The surface this binder covered was a patch of helices and loops on a MarR family transcriptional regulator from Fusobacterium, rich in phenylalanines and edged with lysines. The binder was a nanobody. Structures and outcomes alike were computed rather than measured, so every verdict on binding is a prediction from a modelled interface.

Here is the target: MITINTLAYDICYTARKIYQFLTNEFKKFDITPEQFIILATLFEQEGISQMDLALKLDKDKNTVKAIIDNLEKKGFLFKGENKIDKRASLSL

And here is the starting nanobody: QVQLVESGGGLVQAGGSLRLSCAASGFDISDRNMAWYRQAPGKEREWVAAIIIIIDKTKYADSVKGRFTISRDNAKNTVYLQMNSLKPEDTAVYYCYVYASGEYWGQGTQVTVSA

In silico complex, binder last:
Amino acid sequence: MITINTLAYDICYTARKIYQFLTNEFKKFDITPEQFIILATLFEQEGISQMDLALKLDKDKNTVKAIIDNLEKKGFLFKGENKIDKRASLSL
Amino acid sequence: QVQLVESGGGLVQAGGSLRLSCAASGFDISDRNMAWYRQAPGKEREWVAAIIIIIDKTKYADSVKGRFTISRDNAKNTVYLQMNSLKPEDTAVYYCYVYASGEYWGQGTQVTVSA
């Protein structure tokens, strides 16, 4: 019981510290850790649709669309890179 | 204030080469993604090449891959587009682009490739 509570605390504490570190490291690139996770997913799965990306990340489709639009504006993503799904405009 | 000034355009025969420059001011190019776009007469502006800083990668549109190279000189705060094996289809106004608290475009430089 005490061991379980200590483990849960350590996991949550470590996750918070990692997130804080990543937030600071990504600030100079004008990107958040959440936005980076979306970029990294797109690197792994070229051509994924926004709907499938939302399902994979357990996020609302409108939230994913807003993040992708912002990343495109910031020059991280470009329309016309997706060979399979032009509507998704996703390819690196 | 952010400014982008393109240069190096001109008339060139098919198969020739040109090097475009984009001199940036008001921000440090090492801190921002930089991109080239082009617009041919009667067509929509299209992406050509980019430098994505967080992954330190260059990316190219399929139509120019293997022929064009984007690069930068951080000391001169300048981005380049080396265009080799030019084709008449590459004829367009070429624009430099950055997002820095807003979208910024250069005024463009004309590239004309004759047959």

Numbering runs sequentially along each chain, not by an antibody scheme. Edited residues always belong to the binder, and the residues they touch belong to the target. A script chose the edits, and each candidate was built from and compared with the best design so far, the incumbent.

## Candidate 1

We began with Asp31 to Tyr in CDR1, and Ile53 to Ala and Ile54 to Val in CDR2. Asp31 had grazed the target's Lys28, Ile53 had rested on Phe29, and Ile54 had sat against Phe26, Phe29, Phe36 and Phe76.

Incorporating these edits was predicted to boost affinity, making this the incumbent. Tyr31 lay against Lys28 and Phe29, Ala53 kept Phe29, and Val54 kept all but Phe76. The binder's Arg32 also gained a hydrogen bond to the Lys28 backbone, though contacts with Leu92 were lost. An aromatic ring plausibly suited this edge better than a short acid, but the credit was shared.

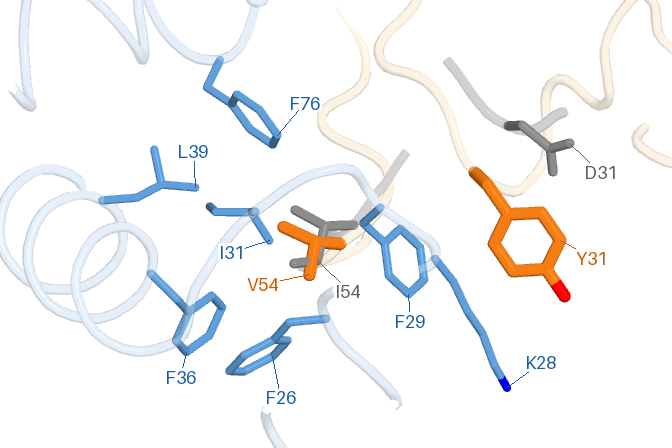
Ile54 to Val and Asp31 to Tyr near Phe26, Lys28, Phe29 and Phe36, with old side chains gray, new ones orange and target residues blue. Each close-up shows one of several predicted models, with close polar atoms joined by dashes; only those that persist from model to model count as bonds in the text.

## Candidate 2

Next came Ile52 to Ala and Val54 to Glu in CDR2, with Tyr99 to Leu in CDR3. Ile52 had touched the target's Phe43, Phe76 and Phe78; Val54, the cluster of Phe26, Phe29 and Phe36; and Tyr99, Lys73 and Lys74.

The predicted verdict was a large loss. No reliable pose emerged, but placing a charge among phenylalanines while trimming two other contact residues was probably costly.

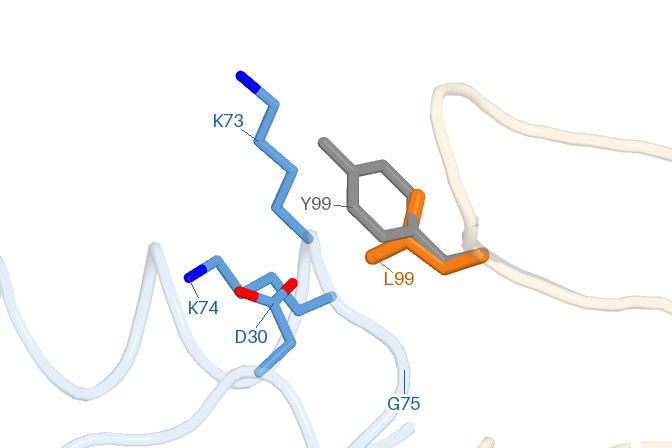
Tyr99 to Leu near Lys73 and Lys74, laid onto the incumbent's pose.

## Candidate 3

This candidate combined Tyr31 to Asp, Arg32 to His, Ala53 to Thr and Val54 to Pro. All four old residues had met the target's Lys28 or Phe29, with Val54 also reaching Phe26 and Phe36.

Following these edits, predicted binding was sharply reduced, and the model could not place the binder with confidence. Losing the ring and constraining CDR2 with proline were both plausible causes.

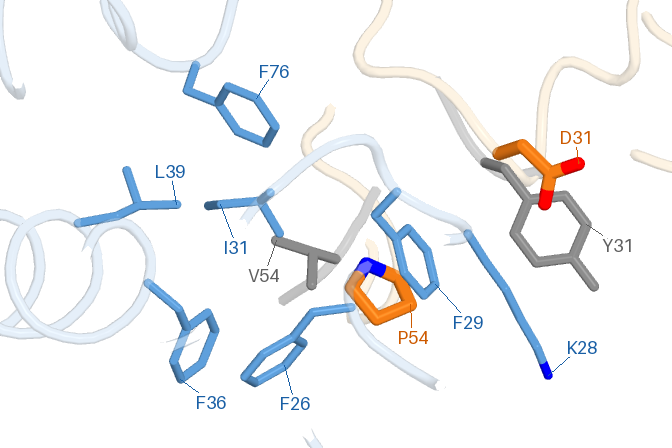
Val54 to Pro and Tyr31 to Asp near Lys28, Phe29 and Phe36, overlaid on the incumbent's pose.

## Candidate 4

Here the edits were Ile52 to Val, Lys57 to Met and Tyr99 to Asp. In CDR2, Ile52 had spanned the target's Phe43, Phe76 and Phe78, and Lys57 had leaned on Phe43. Tyr99 had covered Lys73 and Lys74.

Incorporating them was expected to reduce affinity greatly. Met57 kept Phe43, but Val52 reached only Phe76 and Asp99 scarcely met the lysines. An opposite charge apparently could not replace packing along their side chains.

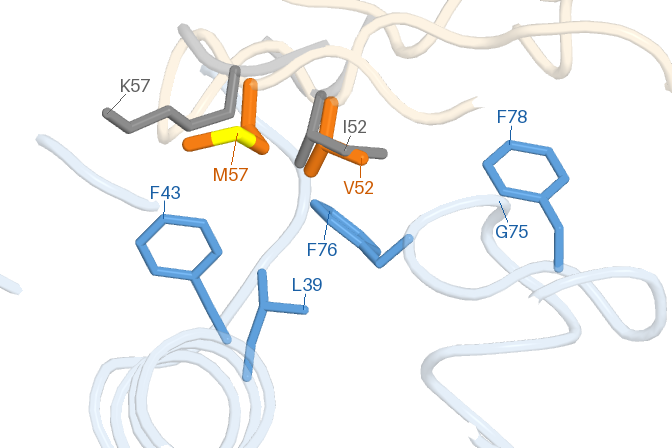
Ile52 to Val and Lys57 to Met beside Phe43, Phe76 and Phe78.

## Candidate 5

Then came Tyr31 to Phe, Arg32 to Gly and Ile55 to Asn. Tyr31 had contacted the target's Lys28 and Phe29, Arg32 had bonded to the Lys28 backbone, and Ile55, in CDR2, had met Phe36 and Phe43.

The computed verdict was a heavy loss, without a dependable pose. A polar amide between aromatic rings was one suspect, and a floppier CDR1 another.

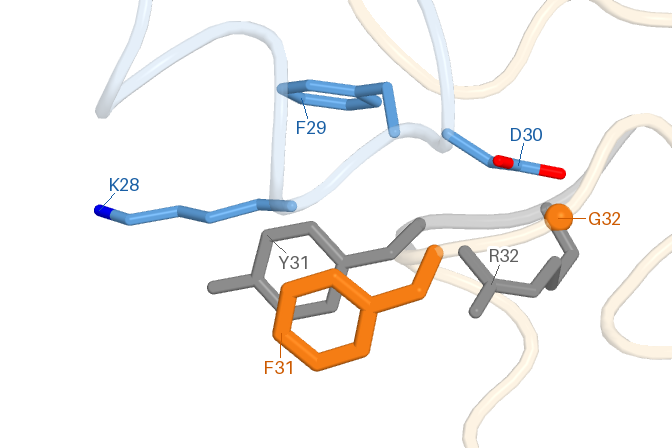
Tyr31 to Phe and Arg32 to Gly near Lys28 and Phe29, set onto the incumbent's pose.

## Candidate 6

This one carried Ser30 to Arg, Arg32 to Asn and Met34 to Ile in CDR1, plus Ile55 to Leu. Ser30 had brushed the target's Phe29, Arg32 had bonded to Lys28, Met34 had no lasting contact, and Ile55 had touched Phe36 and Phe43.

Following these edits, predicted binding was enhanced, and all were carried forward. Leu55 added Leu39 to its partners, while the CDR1 edits added no contact and gave up the hydrogen bond. Leucine, branching farther from the backbone, may have fitted this helix face better, though it was not tested alone.

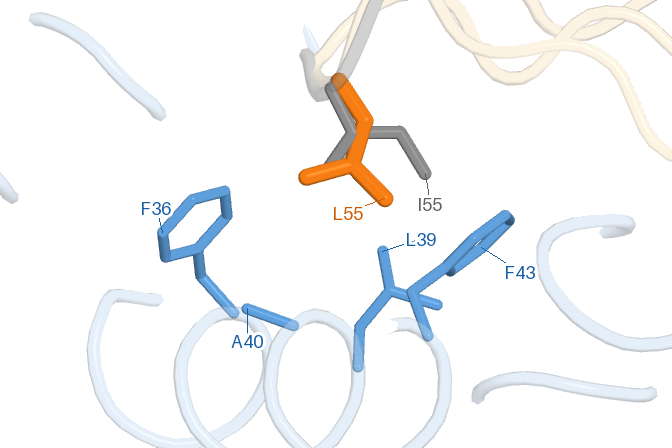
Ile55 to Leu beside Phe36, Leu39 and Phe43.

## Candidate 7

The edits were Arg30 to Tyr, Ile52 to Val, Val54 to Leu and Tyr99 to Trp. Arg30 had skimmed the target's Phe29, Ile52 had met Phe43, Phe76 and Phe78, Val54 the Phe29 cluster, and Tyr99 the two lysines.

Incorporating them was predicted to cut affinity steeply. The pose shifted, and although Trp99 gained a hydrogen bond to Asp30, Val52 kept only Phe76 and the binder's Leu55 lost Phe36 and Leu39. The new bond seemingly could not repay the lost packing.

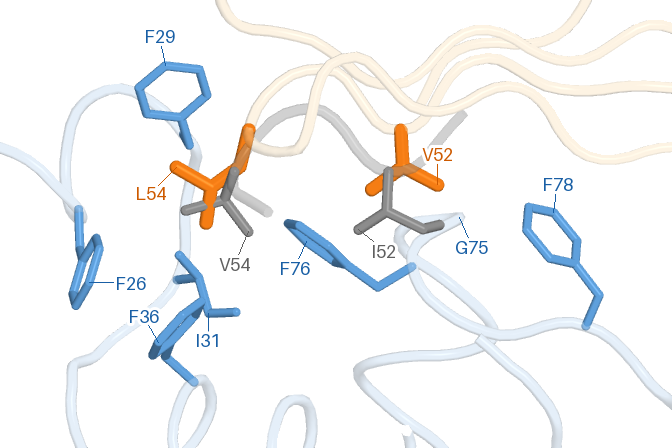
Val54 to Leu and Ile52 to Val among Phe26, Phe29, Phe36 and Phe76.

## Candidate 8

Next were Arg30 to Trp, Leu55 to Tyr and, in CDR3, Tyr104 to Ser. Leu55 had nestled against the target's Phe36, Leu39 and Phe43, Arg30 had hardly reached Phe29, and Tyr104 had no steady partner.

The modelled verdict was a loss. Tyr55 kept those contacts and hydrogen-bonded to the Phe36 backbone, and other backbone bonds appeared, while the binder's Ile52 lost Phe43. The contacts did not clearly explain the result.

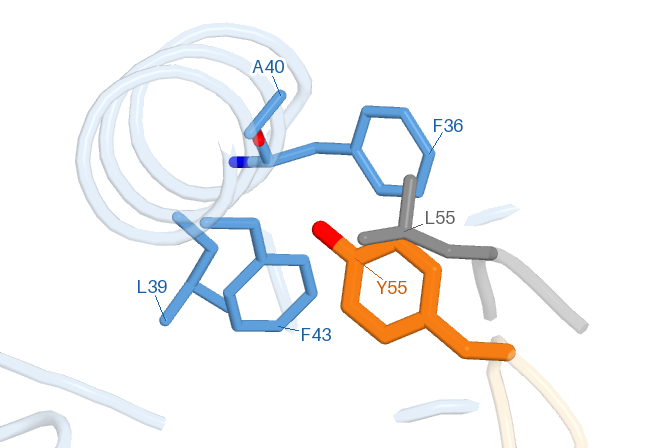
Leu55 to Tyr beside Phe36, Leu39 and Phe43.

## Candidate 9

This candidate brought Tyr31 to Gln and, in CDR2, Ala50 to Val and Thr58 to Phe. Tyr31 had covered the target's Lys28 and Phe29, Ala50 had faced Phe78, and Thr58 had grazed Phe43.

Following these edits, predicted binding fell a long way. The binder shifted, Gln31 lost Phe29, and Phe58 found no stable contact. Val50 stayed on Phe78, but its extra bulk may have helped push that ring away from the binder's Ile52.

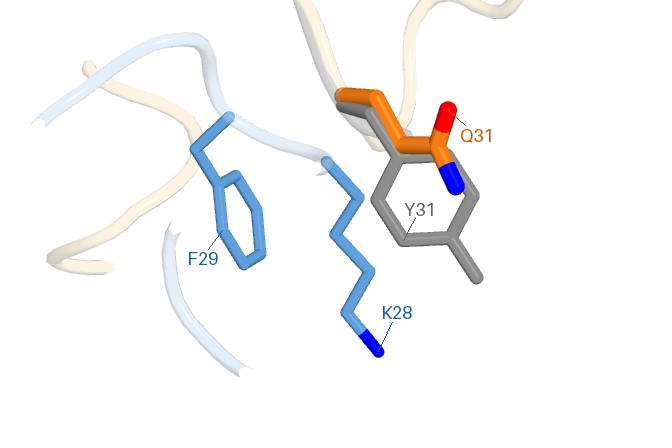
Tyr31 to Gln beside Lys28 and Phe29.

## Candidate 10

Here we had Asp28 to Ser in CDR1, Lys59 to Val in CDR2 and Ala100 to Arg in CDR3. Only Lys59 had held a steady contact, with the target's Phe43.

Incorporating these edits was predicted to raise affinity, and this became the incumbent. The pose shifted, and Val59 touched both Phe43 and Phe78, while the binder's Ile52 let go of Phe43. Ser28 and Arg100 made no lasting contact, so a compact hydrophobe between the rings was the likeliest, though unproven, explanation.

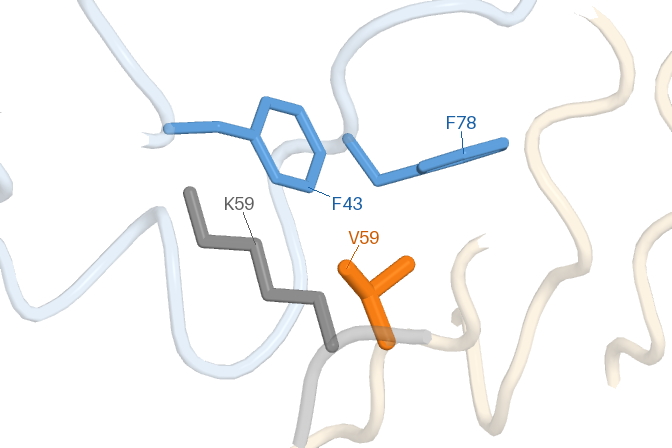
Lys59 to Val beside Phe43 and Phe78.

## Candidate 11

Then came Ile52 to Leu, Val54 to Leu and Tyr99 to Ile. In the new incumbent, Ile52 had rested on the target's Phe76, Val54 on Phe26, Phe29, Phe36 and Phe76, and Tyr99 on Lys73 and Lys74.

The predicted verdict was a large loss, with no trustworthy pose. All three replacements were hydrophobic, which suggested that shape mattered as well.

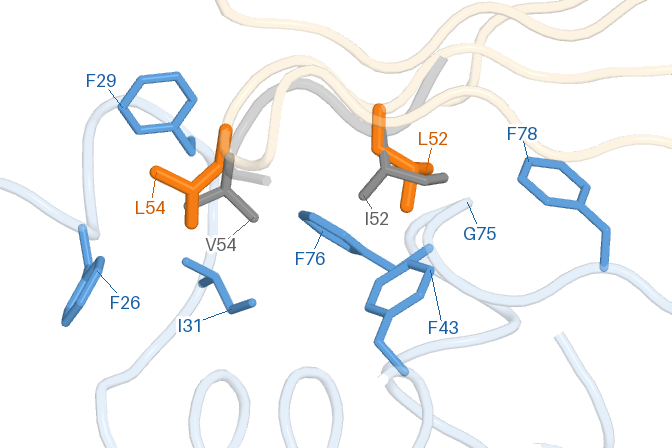
Val54 to Leu and Ile52 to Leu near Phe26, Phe29 and Phe76.

## Candidate 12

The edits were Arg30 to Ile, Asn33 to Asp, Ile52 to His and Tyr97 to Phe. Asn33, in CDR1, had hydrogen-bonded to the target's Gly75 backbone and, like Ile52, touched Phe76. Arg30 had merely brushed Phe29, and Tyr97, in CDR3, Lys73.

Following these edits, modelled binding was greatly reduced, and the pose was uncertain. Aspartate lacks asparagine's side-chain donor, and both it and histidine may have been too polar beside Phe76.

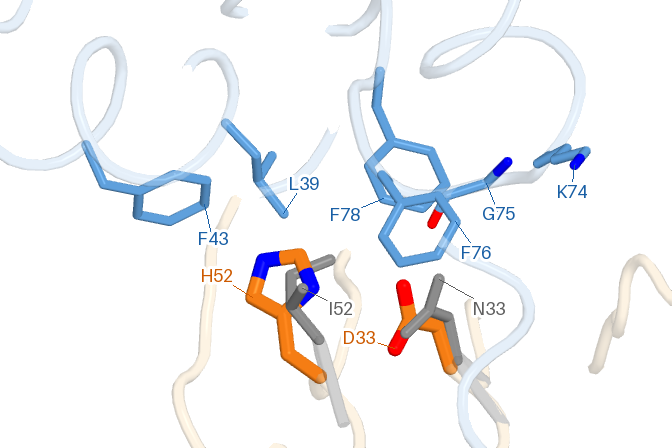
Ile52 to His and Asn33 to Asp near Gly75 and Phe76, laid onto the incumbent's pose.

## Candidate 13

This one stayed within CDR2: Ile52 to Leu, Val54 to Thr and Leu55 to Phe. Ile52 had met the target's Phe76, Val54 the phenylalanine cluster, and Leu55 Phe36, Leu39 and Phe43.

Incorporating them was expected to weaken affinity severely, and no convincing pose was found. Threonine kept valine's shape but brought a hydroxyl among the rings, while the other edits may have crowded the fit.

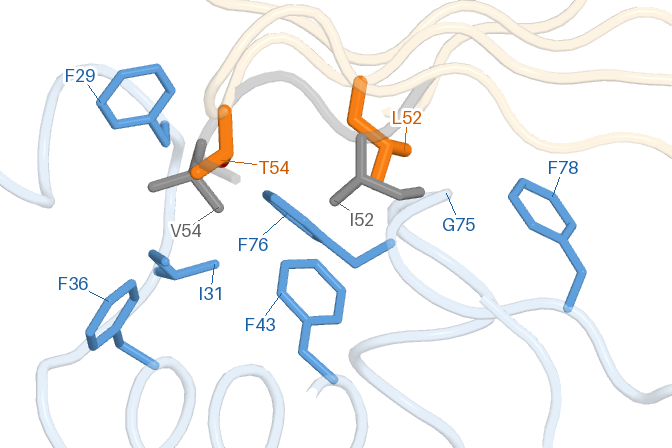
Val54 to Thr and Ile52 to Leu near Phe29, Phe36 and Phe76.

## Candidate 14

Next were Ser28 to Thr, Asn32 to Lys, Val59 to Lys and, in CDR3, Ser101 to Asp. Only Val59 had steadily engaged the target, at Phe43 and Phe78.

The computed verdict was a heavy loss. Lys59 kept Phe43 and formed a salt bridge with Glu81, but lost Phe78, while Lys32 just reached Asp30. The ion pair was probably worth less than the hydrophobic contact.

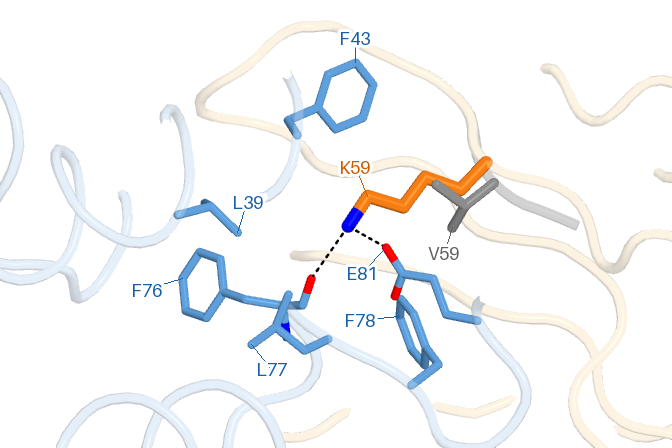
Val59 to Lys near Phe43, Phe78 and Glu81.

## Candidate 15

This candidate combined Asn33 to Ser, Val59 to Lys and Arg100 to Val. Asn33 had held the target's Gly75 and Phe76, Val59 had bridged Phe43 and Phe78, and Arg100 had no regular partner.

Following these edits, predicted binding dropped sharply. Ser33 lost the hydrogen bond, Lys59 lost Phe78, and the binder's Ile52 left Phe76. Despite new contacts elsewhere, the grip on this target loop had apparently loosened.

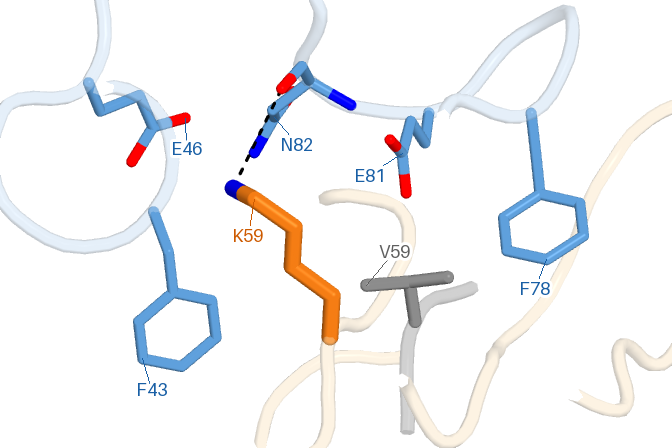
Val59 to Lys near Phe43, Phe78 and Glu81.

## Candidate 16

Here the edits were Asn33 to Met, Ala53 to Ser and Val59 to Phe. Asn33 had bonded to the target's Gly75, Ala53 had touched Phe29, and Val59 had sat against Phe43 and Phe78.

Incorporating them was predicted to reduce affinity greatly, leaving no credible pose. Methionine could not offer asparagine's hydrogen bond, and phenylalanine may have been too large for valine's place.

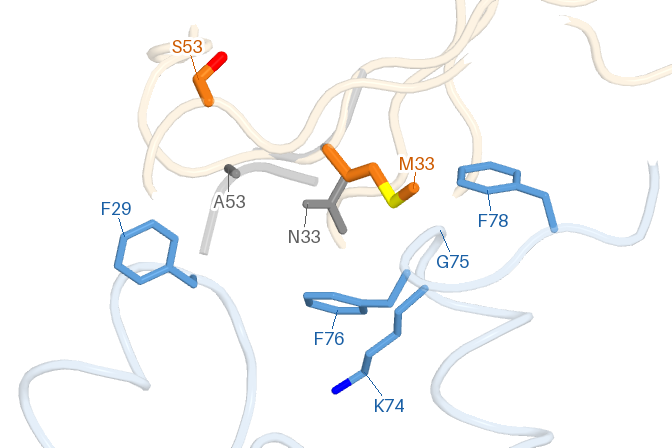
Asn33 to Met and Ala53 to Ser near Phe29, Gly75 and Phe76, overlaid on the incumbent's pose.

## Candidate 17

Then came Tyr31 to Lys, Ile52 to Val, Tyr97 to His and Tyr99 to Arg. Tyr31 had lain on the target's Lys28 and Phe29, Ile52 on Phe76, and Tyr99 on Lys73 and Lys74, with Tyr97 grazing Lys73.

The modelled verdict was a large loss, and the binder's placement was unreliable. Two packing rings had become positive charges facing lysines, plausibly adding repulsion to lost contact.

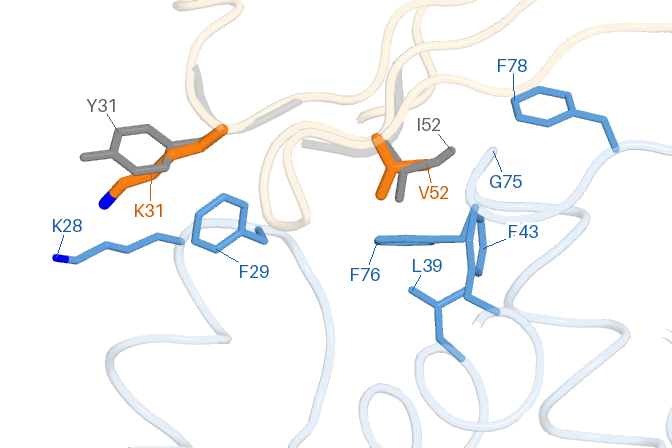
Ile52 to Val and Tyr31 to Lys near Lys28, Phe29 and Phe76, set onto the incumbent's pose.

## Candidate 18

This one carried Tyr31 to Asp, Val54 to Pro and Val59 to Lys. Tyr31 had met the target's Lys28 and Phe29, Val54 the phenylalanine cluster, and Val59 Phe43 and Phe78.

Following these edits, predicted binding was much weaker. Each position gave up a ring: Asp31 lost Phe29, Pro54 lost Phe26, and Lys59 lost Phe78. A salt bridge from Lys59 to Glu81 again seemed poor compensation.

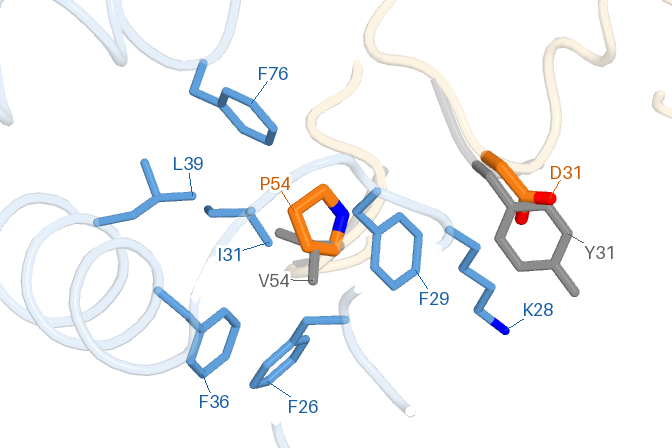
Val54 to Pro and Tyr31 to Asp near Phe26, Lys28 and Phe29.

## Candidate 19

The edits were Tyr31 to Glu, Ile52 to Leu and Tyr99 to Gln. Tyr31 had covered the target's Lys28 and Phe29, Ile52 had touched Phe76, and Tyr99 had lain along Lys73 and Lys74.

Incorporating them was expected to lower affinity drastically, and no firm pose emerged. Flexible polar chains probably could not replace the tyrosines' flat surfaces.

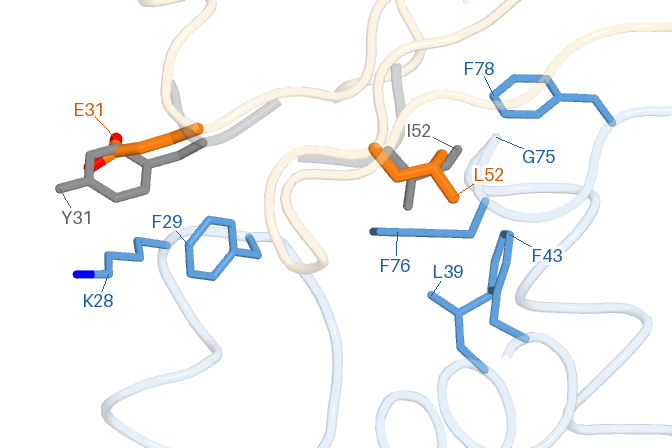
Ile52 to Leu and Tyr31 to Glu near Lys28, Phe29 and Phe76.

## What this target wanted

The overall best was candidate 10, which inherited the edits of candidates 1 and 6. It had a confidently modelled interface and was predicted to bind far better than the start.

Its sequence was: QVQLVESGGGLVQAGGSLRLSCAASGFSIRYNNIAWYRQAPGKEREWVAAIIAVLDKTVYADSVKGRFTISRDNAKNTVYLQMNSLKPEDTAVYYCYVYRSGEYWGQGTQVTVSA

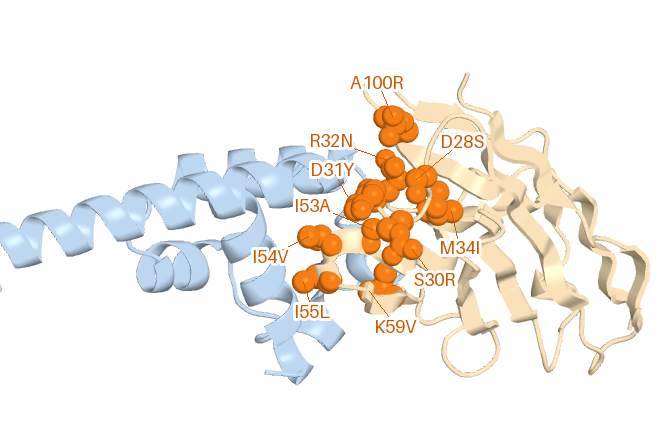
The whole final complex, with the target pale blue, the binder pale orange and side chains that differ from the start as orange spheres.

Because edits always came in groups, each preference was an inference. The predictions favored compact aliphatic side chains in CDR2 against the target's phenylalanines: Ile52 on Phe76, Ala53 on Phe29, Val54 among Phe26, Phe29, Phe36 and Phe76, Leu55 on Phe36, Leu39 and Phe43, and Val59 on Phe43 and Phe78. The binder's Ala35, framework Trp47 and Ala50 also surrounded Phe78, while Lys57 leaned on Phe43.

Around that core, the predictions favored Tyr31 on the target's Lys28 and Phe29, Tyr99 on Lys73 and Lys74, and Asn33 hydrogen-bonding to the Gly75 backbone. They disfavored polar residues, proline or added bulk in the core, and trading ring contacts for salt bridges. Even similar substitutes for Ile52 appeared only in losing candidates, so the predictions favored close fit over hydrophobicity alone.